Target, a bacterial PIN domain-containing protein: MKSVYLIDSVILIDHLNGIKEATDWLLKNSERSVISVISRAEILAGIDQIDLKSTRLFLNTFQCYSIDEKIADKAAELRKKFRWKLPDAFQAAFAELNKISLVTRNTKDFRPEKHAFVFIPYTL

Starting antibody Fv: VH: QVHLQQSGAELMKPGASVKISCKATGYTYTNGVTEWVKQRPGHGLEWLGEIETSNGAAHYNEKFKGKATFTTDTSSNTAYMQLSSLTSEDSAVYYCSRVNVLRGYYYWGQGTSVTVSS VL: DIVMTQATPSIPVTPGESVSISCRSNKSLENFRFFGHMYWFLQRPGQSPRLLIFRVDARASGVPDRFSGSGSGTAFTLRISRVEAADVGIYFCLQTVQEPDTFGAGTKLELK

Modelled complex:
């Protein structure tokens, strides 16, 4: 079994904005990919009503991780330690507690040389 | 492979209600939606709506709101559709399907015939 | 609602011929945000529909390579090369870009 990937919101947004690199990566890796409720909320909050059906169908192709108290406590710890915004701290908490890679382009907060869970799938 | 087994044919009287089941079996089942589709002779296929597997949210074709009601039972991997206040216009074959649009899975049940006699 | 039109209700064919089946929408289905939610199905007599093509042009598992899909915007085509007797039945297109999901009325492929 290959590694499991946690897809950060930025990769989903890139795809929804027509960025070919994101689409190609998702098509290749989708069977090993999950999302979190953080990303589901961010995507749905930012989408127009006319696109809601297609967006729900897209998001429903992924298993979606929910927040529990263990994730929340870890996110609080990471936010204190690294000063990440709370949504980013949750994404990191999901990756660390599930021992999976966070797939993102957010290199300002998530530097792969500092955080082993970070995976950068493409550059733009 | 997912296999969808629907409940058997129903002969109903006008005004009654009927509940059709759609049980998913087999190995690994991916996230997606369960859709319901109506087929009458000479009328093609009509989408009734769908229910999301992960959260139970139902989305109805406005034409069938009030006629069809979707539920799901995750413990038995079974989706249900209830048709209410049956008329002869409800006589049709009803299909369930399970869809994953990213991965290209589209599985259909065998169909359930509903006949409403006067 | 998006209307899917299959203008040709029936196409007679001889085995070995190639055939094209058309489907048109009254609104553009082009949406760079999603994987082209346009499908083709075959329904043989007495059977459930079977997926042939998803995302406009992707063949479903187990579908022979003589089936291909193409199109964009409002115009879509299913091509069947070297038609076989087993290909007879009714072919439907489907869009899932905007609710309600809508099917074309179907195109029957029948032997001459």
């Amino acid at each position: 079994m290959k590694s499991v990937y946690l897809i950060d919101s930025v990769i989903l947004i890139d795809h929804l904005n027509g960025i070919k690199e994101a689409t190609d990566w998702l098509l290749k890796n989708s069977e090993r990919s999950v999302i979190s409720v953080i990303s589901r909320a961010e995507i749905l909050a930012g989408i127009d009503q006319i696109d809601l059906k297609s967006t729900r169908l897209f998001l429903n192709t992924f298993q979606c991780y929910s927040i529990d108290e263990k994730i929340a406590d870890k996110a609080a710890e990471l936010r204190k330690k690294f000063r990440w915004k709370l949504p980013d701290a949750f994404q990191a908490a999901f990756a660390e507690l599930n021992k999976i890679s966070l797939v993102t382009r957010n290199t300002k907060d998530f530097r792969p040389e500092k955080h082993a869970f970070v995976f950068i799938p493409y550059t733009l | 492979q997912v296999h969808l087994q629907q409940s058997g044919a129903e002969l109903m009287k006008p005004g009654a209600s009927v509940k059709i089941s759609c049980k998913a079996t087999g190995y690994t089942y991916t996230n997606g939606v369960t859709e319901w589709v109506k087929q009458r002779p000479g009328h093609g296929l009509e989408w009734l709506g769908e229910i999301e597997t992960s959260n139970g949210a139902a989305h109805y074709n406005e034409k069938f709101k009030g006629k069809a009601t979707f539920t799901t039972d995750t413990s038995s991997n079974t989706a249900y559709m209830q048709l209410s206040s049956l008329t002869s216009e409800d006589s049709a074959v009803y299909y369930c399907s399970r869809v994953n649009v990213l991965r290209g899975y589209y599985y259909w049940g065998q169909g359930t015939s509903v006949t409403v006699s006067s | 609602d998006i209307v899917m039109t299959q203008a040709t209700p029936s196409i007679p064919v001889t085995p070995g011929e190639s055939v094209s089946i058309s489907c048109r929408s009254n609104k553009s289905l082009e949406n760079f945000r999603f994987f082209g939610h346009m499908y083709w199905f075959l329904q043989r007599p007495g059977q459930s529909p079977r997926l042939l093509i998803f995302r406009v042009d992707a063949r479903a598992s187990g579908v022979p390579d003589r089936f291909s899909g193409s199109g964009s915007g409002t115009a879509f085509t299913l091509r069947i090369s070297r038609v076989e007797a087993a290909d007879v039945g009714i072919y439907f297109c489907l869009q899932t870009v905007q609710e309600p999901d809508t099917f074309g009325a179907g195109t029957k492929l029948e032997l001459k």

The site is largely helical. It combines nonpolar residues (Leu27, Leu57, Phe58) with charged ones (Arg40, Lys53, Arg56), bordered by loop residues such as Glu31 and Phe62. Binder residues are labelled VH or VL, and unlabelled residues belong to the target. Numbering runs sequentially along each chain, not by an antibody scheme.

All structures and effects come from comparing computer predictions, and none is measured. Each mutant is made from the template, the best design so far, and judged against it.

## Mutant 1

What does VH R103L do in CDR-H3?

Result: It is predicted to be beneficial and becomes the template. VH Arg103 lies against Glu31 without forming a salt bridge, and leucine keeps that packing, so the charge appears dispensable. Elsewhere, VH Glu52 gains contact with Asn60, while VL Phe35 loses Phe58.

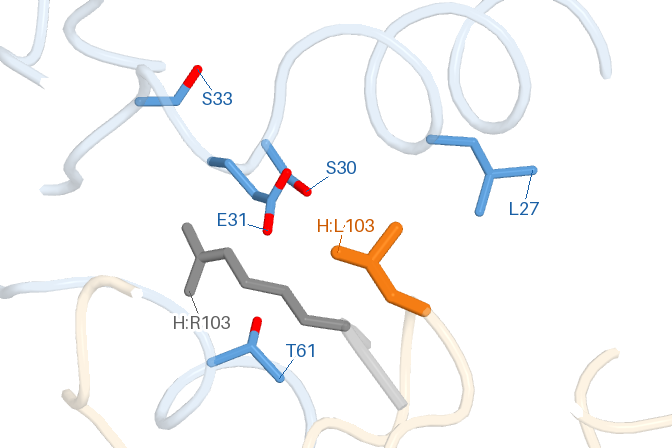
VH R103L near Leu27 and Glu31, with the old side chain gray, the new one orange and target residues blue. Dashes in these pictures mark polar contacts in a single prediction; a bond that most other predictions lack is treated as absent in the text.

## Mutant 2

How does VH E50T fare in CDR-H2?

Result: The calculation strongly disfavors it. VH Glu50 forms salt bridges with Lys53 and Arg56, which a short, uncharged threonine cannot replace. That loss is a likely cause, although the mutant yields no reliable pose to inspect.

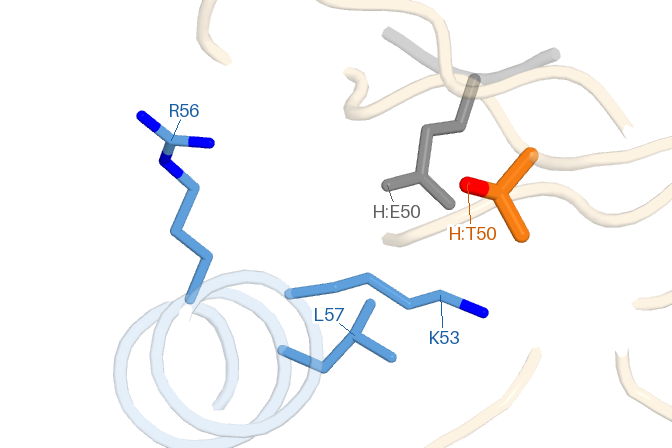
VH E50T with Lys53, Arg56 and Leu57.

## Mutant 3

What follows from VL T96L in CDR-L3?

Result: Predicted binding is greatly improved, and the template takes on this mutation. VL Thr96 only grazes Lys53 and Leu57, whereas leucine packs against Leu57. A longer, nonpolar side chain probably covers this hydrophobic spot better.

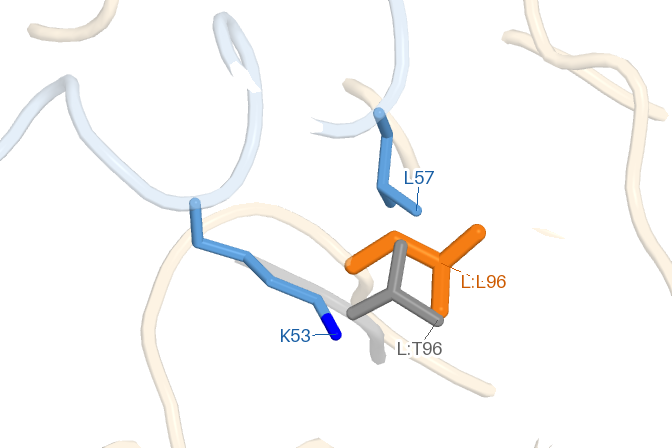
VL T96L with Lys53 and Leu57.

## Mutant 4

What is the effect of VH E52Y in CDR-H2?

Result: Predicted binding is reduced. VH Glu52 forms salt bridges with Arg40 and Arg56. Tyrosine packs against these and Asn60 and hydrogen-bonds to Arg40 and Asn60, but neutral contacts seem a poor trade for charge pairing.

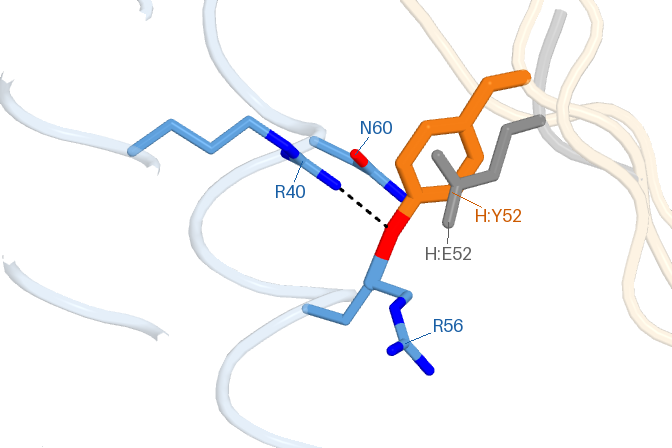
VH E52Y with Arg40, Arg56 and Asn60.

## Mutant 5

How does VL L96Y compare with the template?

Result: It is predicted to be strongly deleterious. Both side chains pack on Leu57, so the contacts do not explain the drop. The rigid, bulky ring may fit this space less well than leucine.

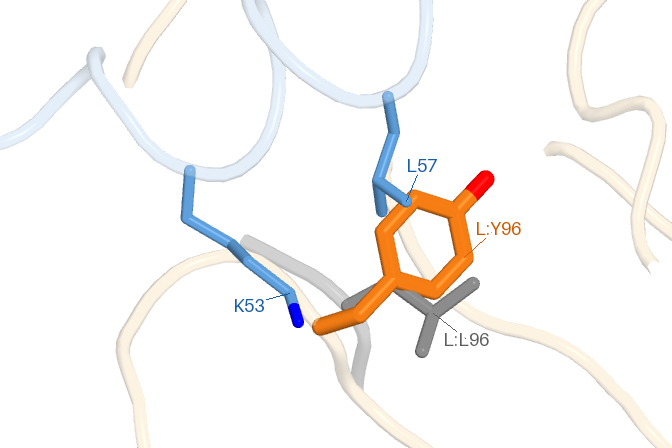
VL L96Y with Lys53 and Leu57.

## Mutant 6

What happens with VH G32T + L102H, in CDR-H1 and CDR-H3?

Result: The pair is strongly disfavored by the calculation, which finds no dependable pose. In the template, VH Gly32 makes a backbone-to-backbone hydrogen bond with Asn60, and VH Leu102 rests on Leu26, Leu27 and Phe58. Threonine could crowd that close approach, and polar histidine could suit the hydrophobic patch poorly, but their effects cannot be separated.

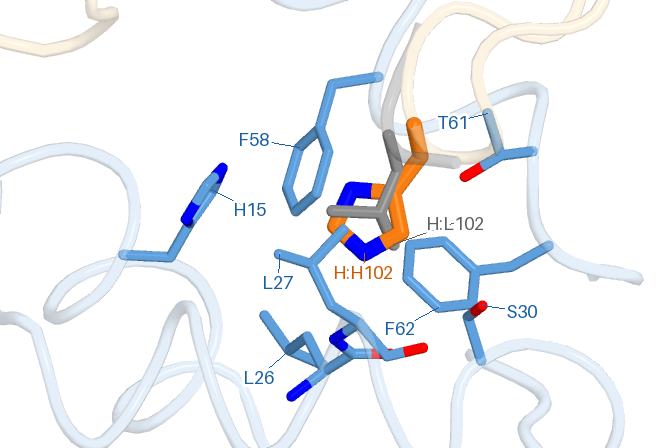
VH L102H with Leu26, Leu27 and Phe58.

## Mutant 7

What does VH H59I change in CDR-H2?

Result: Predicted binding is essentially unchanged, and the template stays. VH His59 packs on Arg56, which isoleucine hardly reaches. Also lost are VH Asn31 packing on Phe62, the VH Gly32 bond to Asn60 and the VH Glu52 salt bridge to Arg56. The contacts do not show why this costs so little.

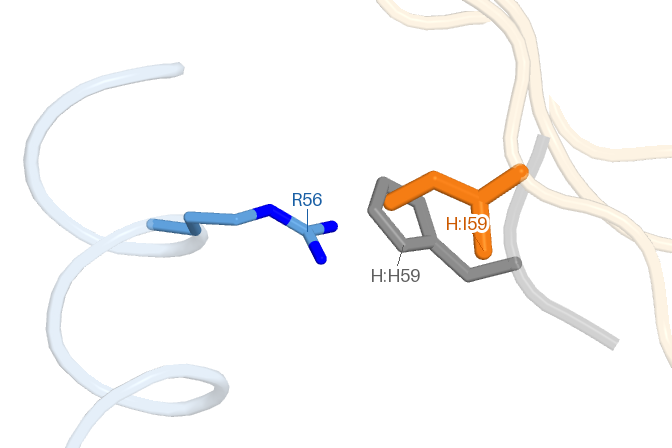
VH H59I beside Arg56.

## Mutant 8

How does VH G32Y + VL F32Y fare, in CDR-H1 and CDR-L1?

Result: Predicted binding is sharply reduced, with no trustworthy pose. A ring replaces VH Gly32 where the backbone bonds to Asn60, and a hydroxyl is added to VL Phe32, which packs on Ile50. Both mutants that replace this glycine do badly, hinting at limited room, but each carries a second mutation.

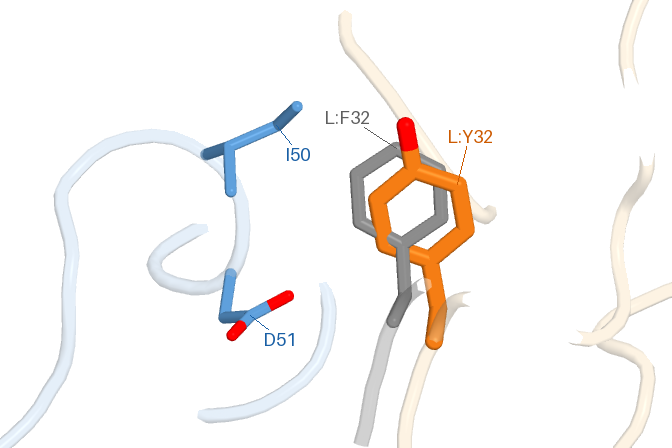
VL F32Y with Ile50 and Asp51.

## Mutant 9

What comes of VL R33P in CDR-L1?

Result: It is predicted to be neutral and is not kept. VL Arg33 pairs with Asp51 in the starting design but has no persistent target contact in this template. Proline has none either, so little seems to be at stake.

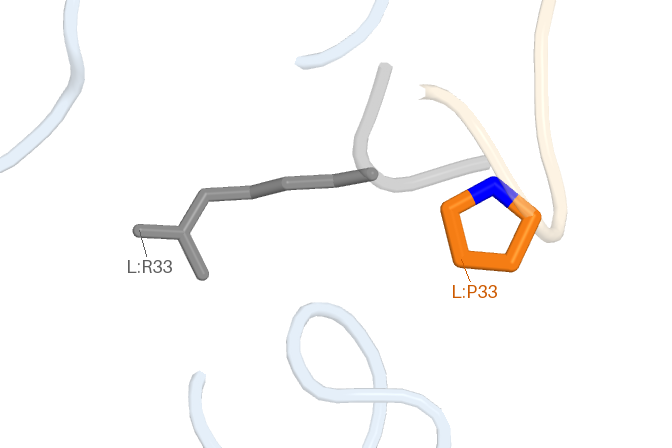
VL R33P, with the old binder laid onto the new pose and no target residue close enough to draw.

## Mutant 10

What about VL F32L + R33P?

Result: The calculation favors the pair, which becomes the template. VL Phe32 packs on Ile50, whereas its leucine replacement packs on Asp51, and VL Pro33 now meets Gly18. Since proline alone is neutral, the gain probably comes from leucine or from the two reseating the loop together.

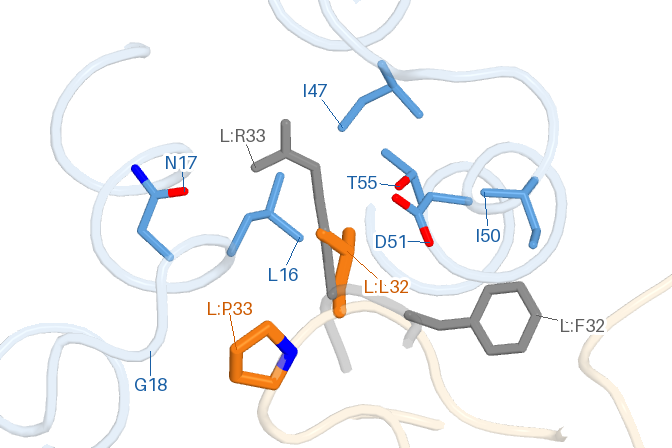
VL F32L + R33P with Gly18, Ile50 and Asp51.

## Mutant 11

What does VH E52Y + VL H37D do?

Result: The combination is predicted to be highly deleterious. VH Tyr52 hydrogen-bonds to Arg56 but gives up the salt bridges to Arg40 and Arg56. VH Glu50 and VH His59 also lose their polar links to Arg56. In CDR-L1, VL Asp37 bonds to Ser54, where histidine has no lasting contact, and VH Tyr27 reaches Glu31. These gains apparently cannot offset the disruption around Arg56.

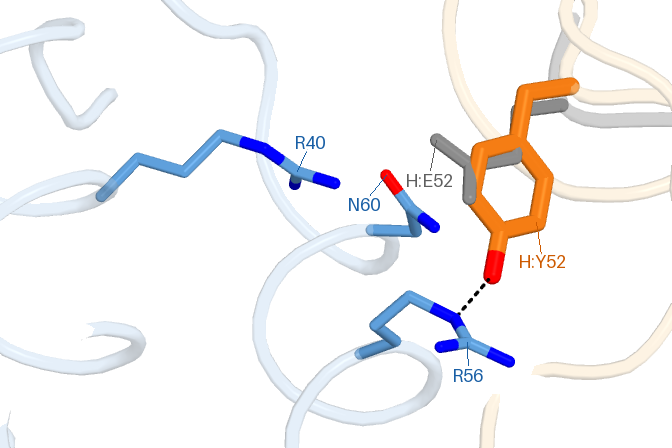
VH E52Y with Arg40, Arg56 and Asn60.

## Mutant 12

How does VL H37D behave alone?

Result: It is disfavored by the calculation. Aspartate merely brushes Ser54, and histidine has no stable target contact to lose, leaving the decline unexplained. VL His37 might support the loop, or a negative charge might be unwelcome here.

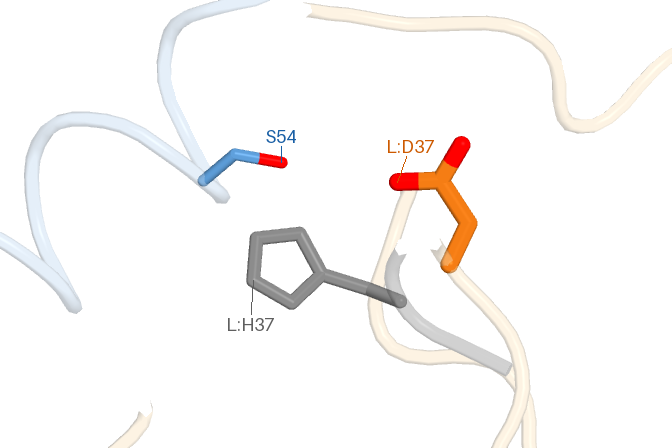
VL H37D beside Ser54.

## Mutant 13

What is the effect of VH E50T + VL L96M?

Result: Predicted binding is reduced. VH Thr50 loses the salt bridges to Lys53 and Arg56 and only skims Lys53, while VH Glu52 and VH His59 lose contacts with Arg56. VL Met96 still packs on Leu57, and VL Pro33 picks up Asn17. The lost charge is the likelier cause, given mutant 2, but methionine is not tested alone.

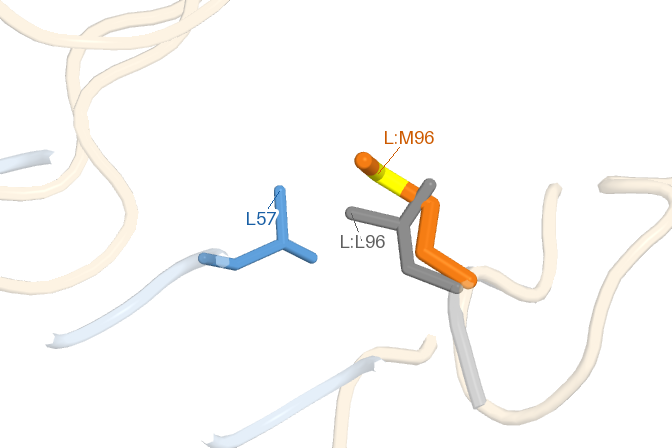
VL L96M beside Leu57.

## Mutant 14

How does VH E52Y fare alone on the current template?

Result: It is again predicted to be deleterious. Tyrosine keeps the packing on Arg56 and Asn60 but offers a hydrogen bond to Arg56 in place of the salt bridges. The bonds from VH His59 to Arg56 and VL Asn31 to Ser54 also vanish. The repeated outcome suggests that this position needs its negative charge.

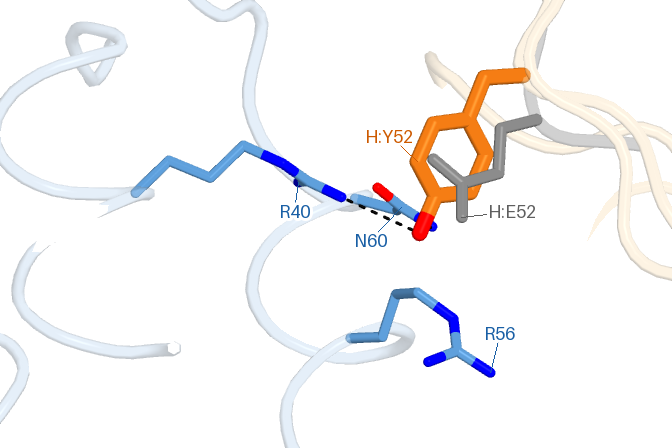
VH E52Y with Arg40, Arg56 and Asn60.

## Mutant 15

What does VL F34G do in CDR-L1?

Result: The calculation disfavors it. VL Phe34 covers His15, Thr23 and Leu27. Glycine makes a backbone hydrogen bond to His15, and VL Pro33 gains Asn17, but these seem not to replace the ring's broad packing.

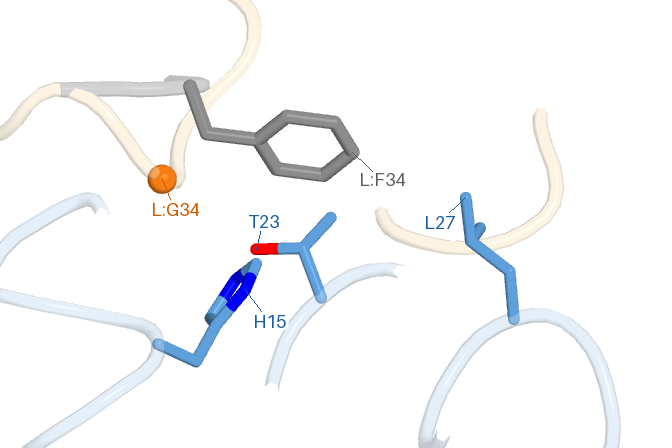
VL F34G with His15, Thr23 and Leu27.

## Mutant 16

What happens with VH L102Y + Y105F in CDR-H3?

Result: Predicted binding falls steeply, and no convincing pose emerges. VH Leu102 packs on Leu26, Leu27 and Phe58, whereas VH Tyr105 has only a glancing contact with Glu31. A poor fit for the larger ring at VH position 102 is plausible, though neither mutation is isolated.

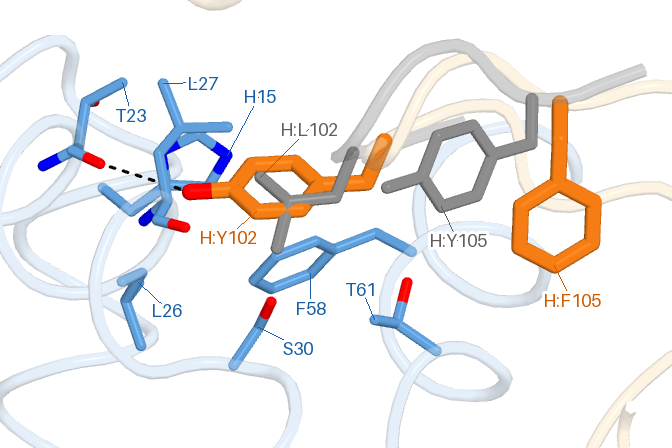
VH L102Y + Y105F with Leu26, Leu27 and Phe58.

## Mutant 17

What follows from VH V33T in CDR-H1?

Result: It is predicted to be neutral, so valine stays. VH Val33 packs on Leu57 and Asn60, while the similarly shaped threonine hydrogen-bonds to Asn60. The new bond may roughly balance the lost packing.

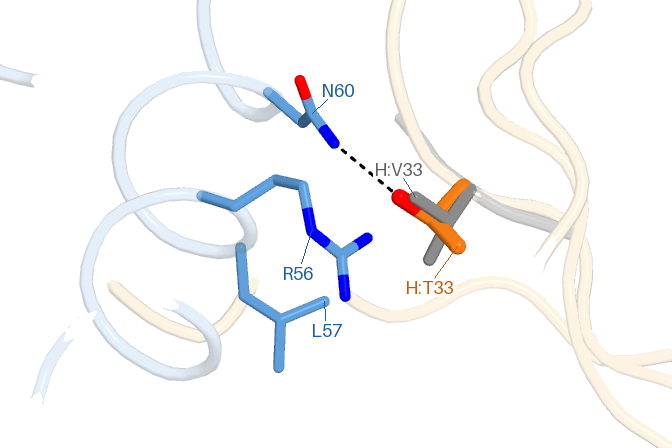
VH V33T with Arg56, Leu57 and Asn60.

## The final design

The best design is mutant 10, carrying VH R103L and VL F32L + R33P + T96L. Its interface is confidently modelled, and its predicted binding is greatly improved over the start.

Final sequence: VH: QVHLQQSGAELMKPGASVKISCKATGYTYTNGVTEWVKQRPGHGLEWLGEIETSNGAAHYNEKFKGKATFTTDTSSNTAYMQLSSLTSEDSAVYYCSRVNVLLGYYYWGQGTSVTVSS VL: DIVMTQATPSIPVTPGESVSISCRSNKSLENLPFFGHMYWFLQRPGQSPRLLIFRVDARASGVPDRFSGSGSGTAFTLRISRVEAADVGIYFCLQLVQEPDTFGAGTKLELK

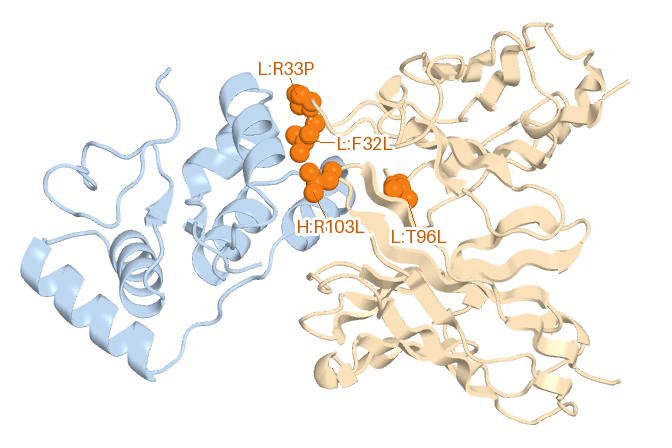
The final complex, with the target pale blue, the binder pale orange and side chains that differ from the start as orange spheres.

## What does this target want from a binder?

The predictions favor acidic side chains facing the basic patch. VH Glu50 pairs with Lys53 and Arg56, and VH Glu52 with Arg40 and Arg56. VL Glu99 and VL Asp101 add salt bridges there but are untested.

On the nonpolar surface, they favor well-fitted hydrophobic residues: VL Leu96 against Leu57, VH Leu103 against Leu27 and Glu31, and VL Phe34 over His15, Thr23 and Leu27. VL Leu32 and VL Pro33 are favored as a pair. VH Leu102, on Leu26, Leu27 and Phe58, and VH Gly32, beside Asn60, look worth keeping, though the evidence comes only from double mutants.

VH positions 33 and 59 tolerate the substitutions tried. The predictions argue against neutralizing VH Glu50 or VH Glu52, removing the ring of VL Phe34, or placing tyrosine at VL 96 or aspartate at VL 37. In these models, a new hydrogen bond does not make up for lost salt bridges or broad packing.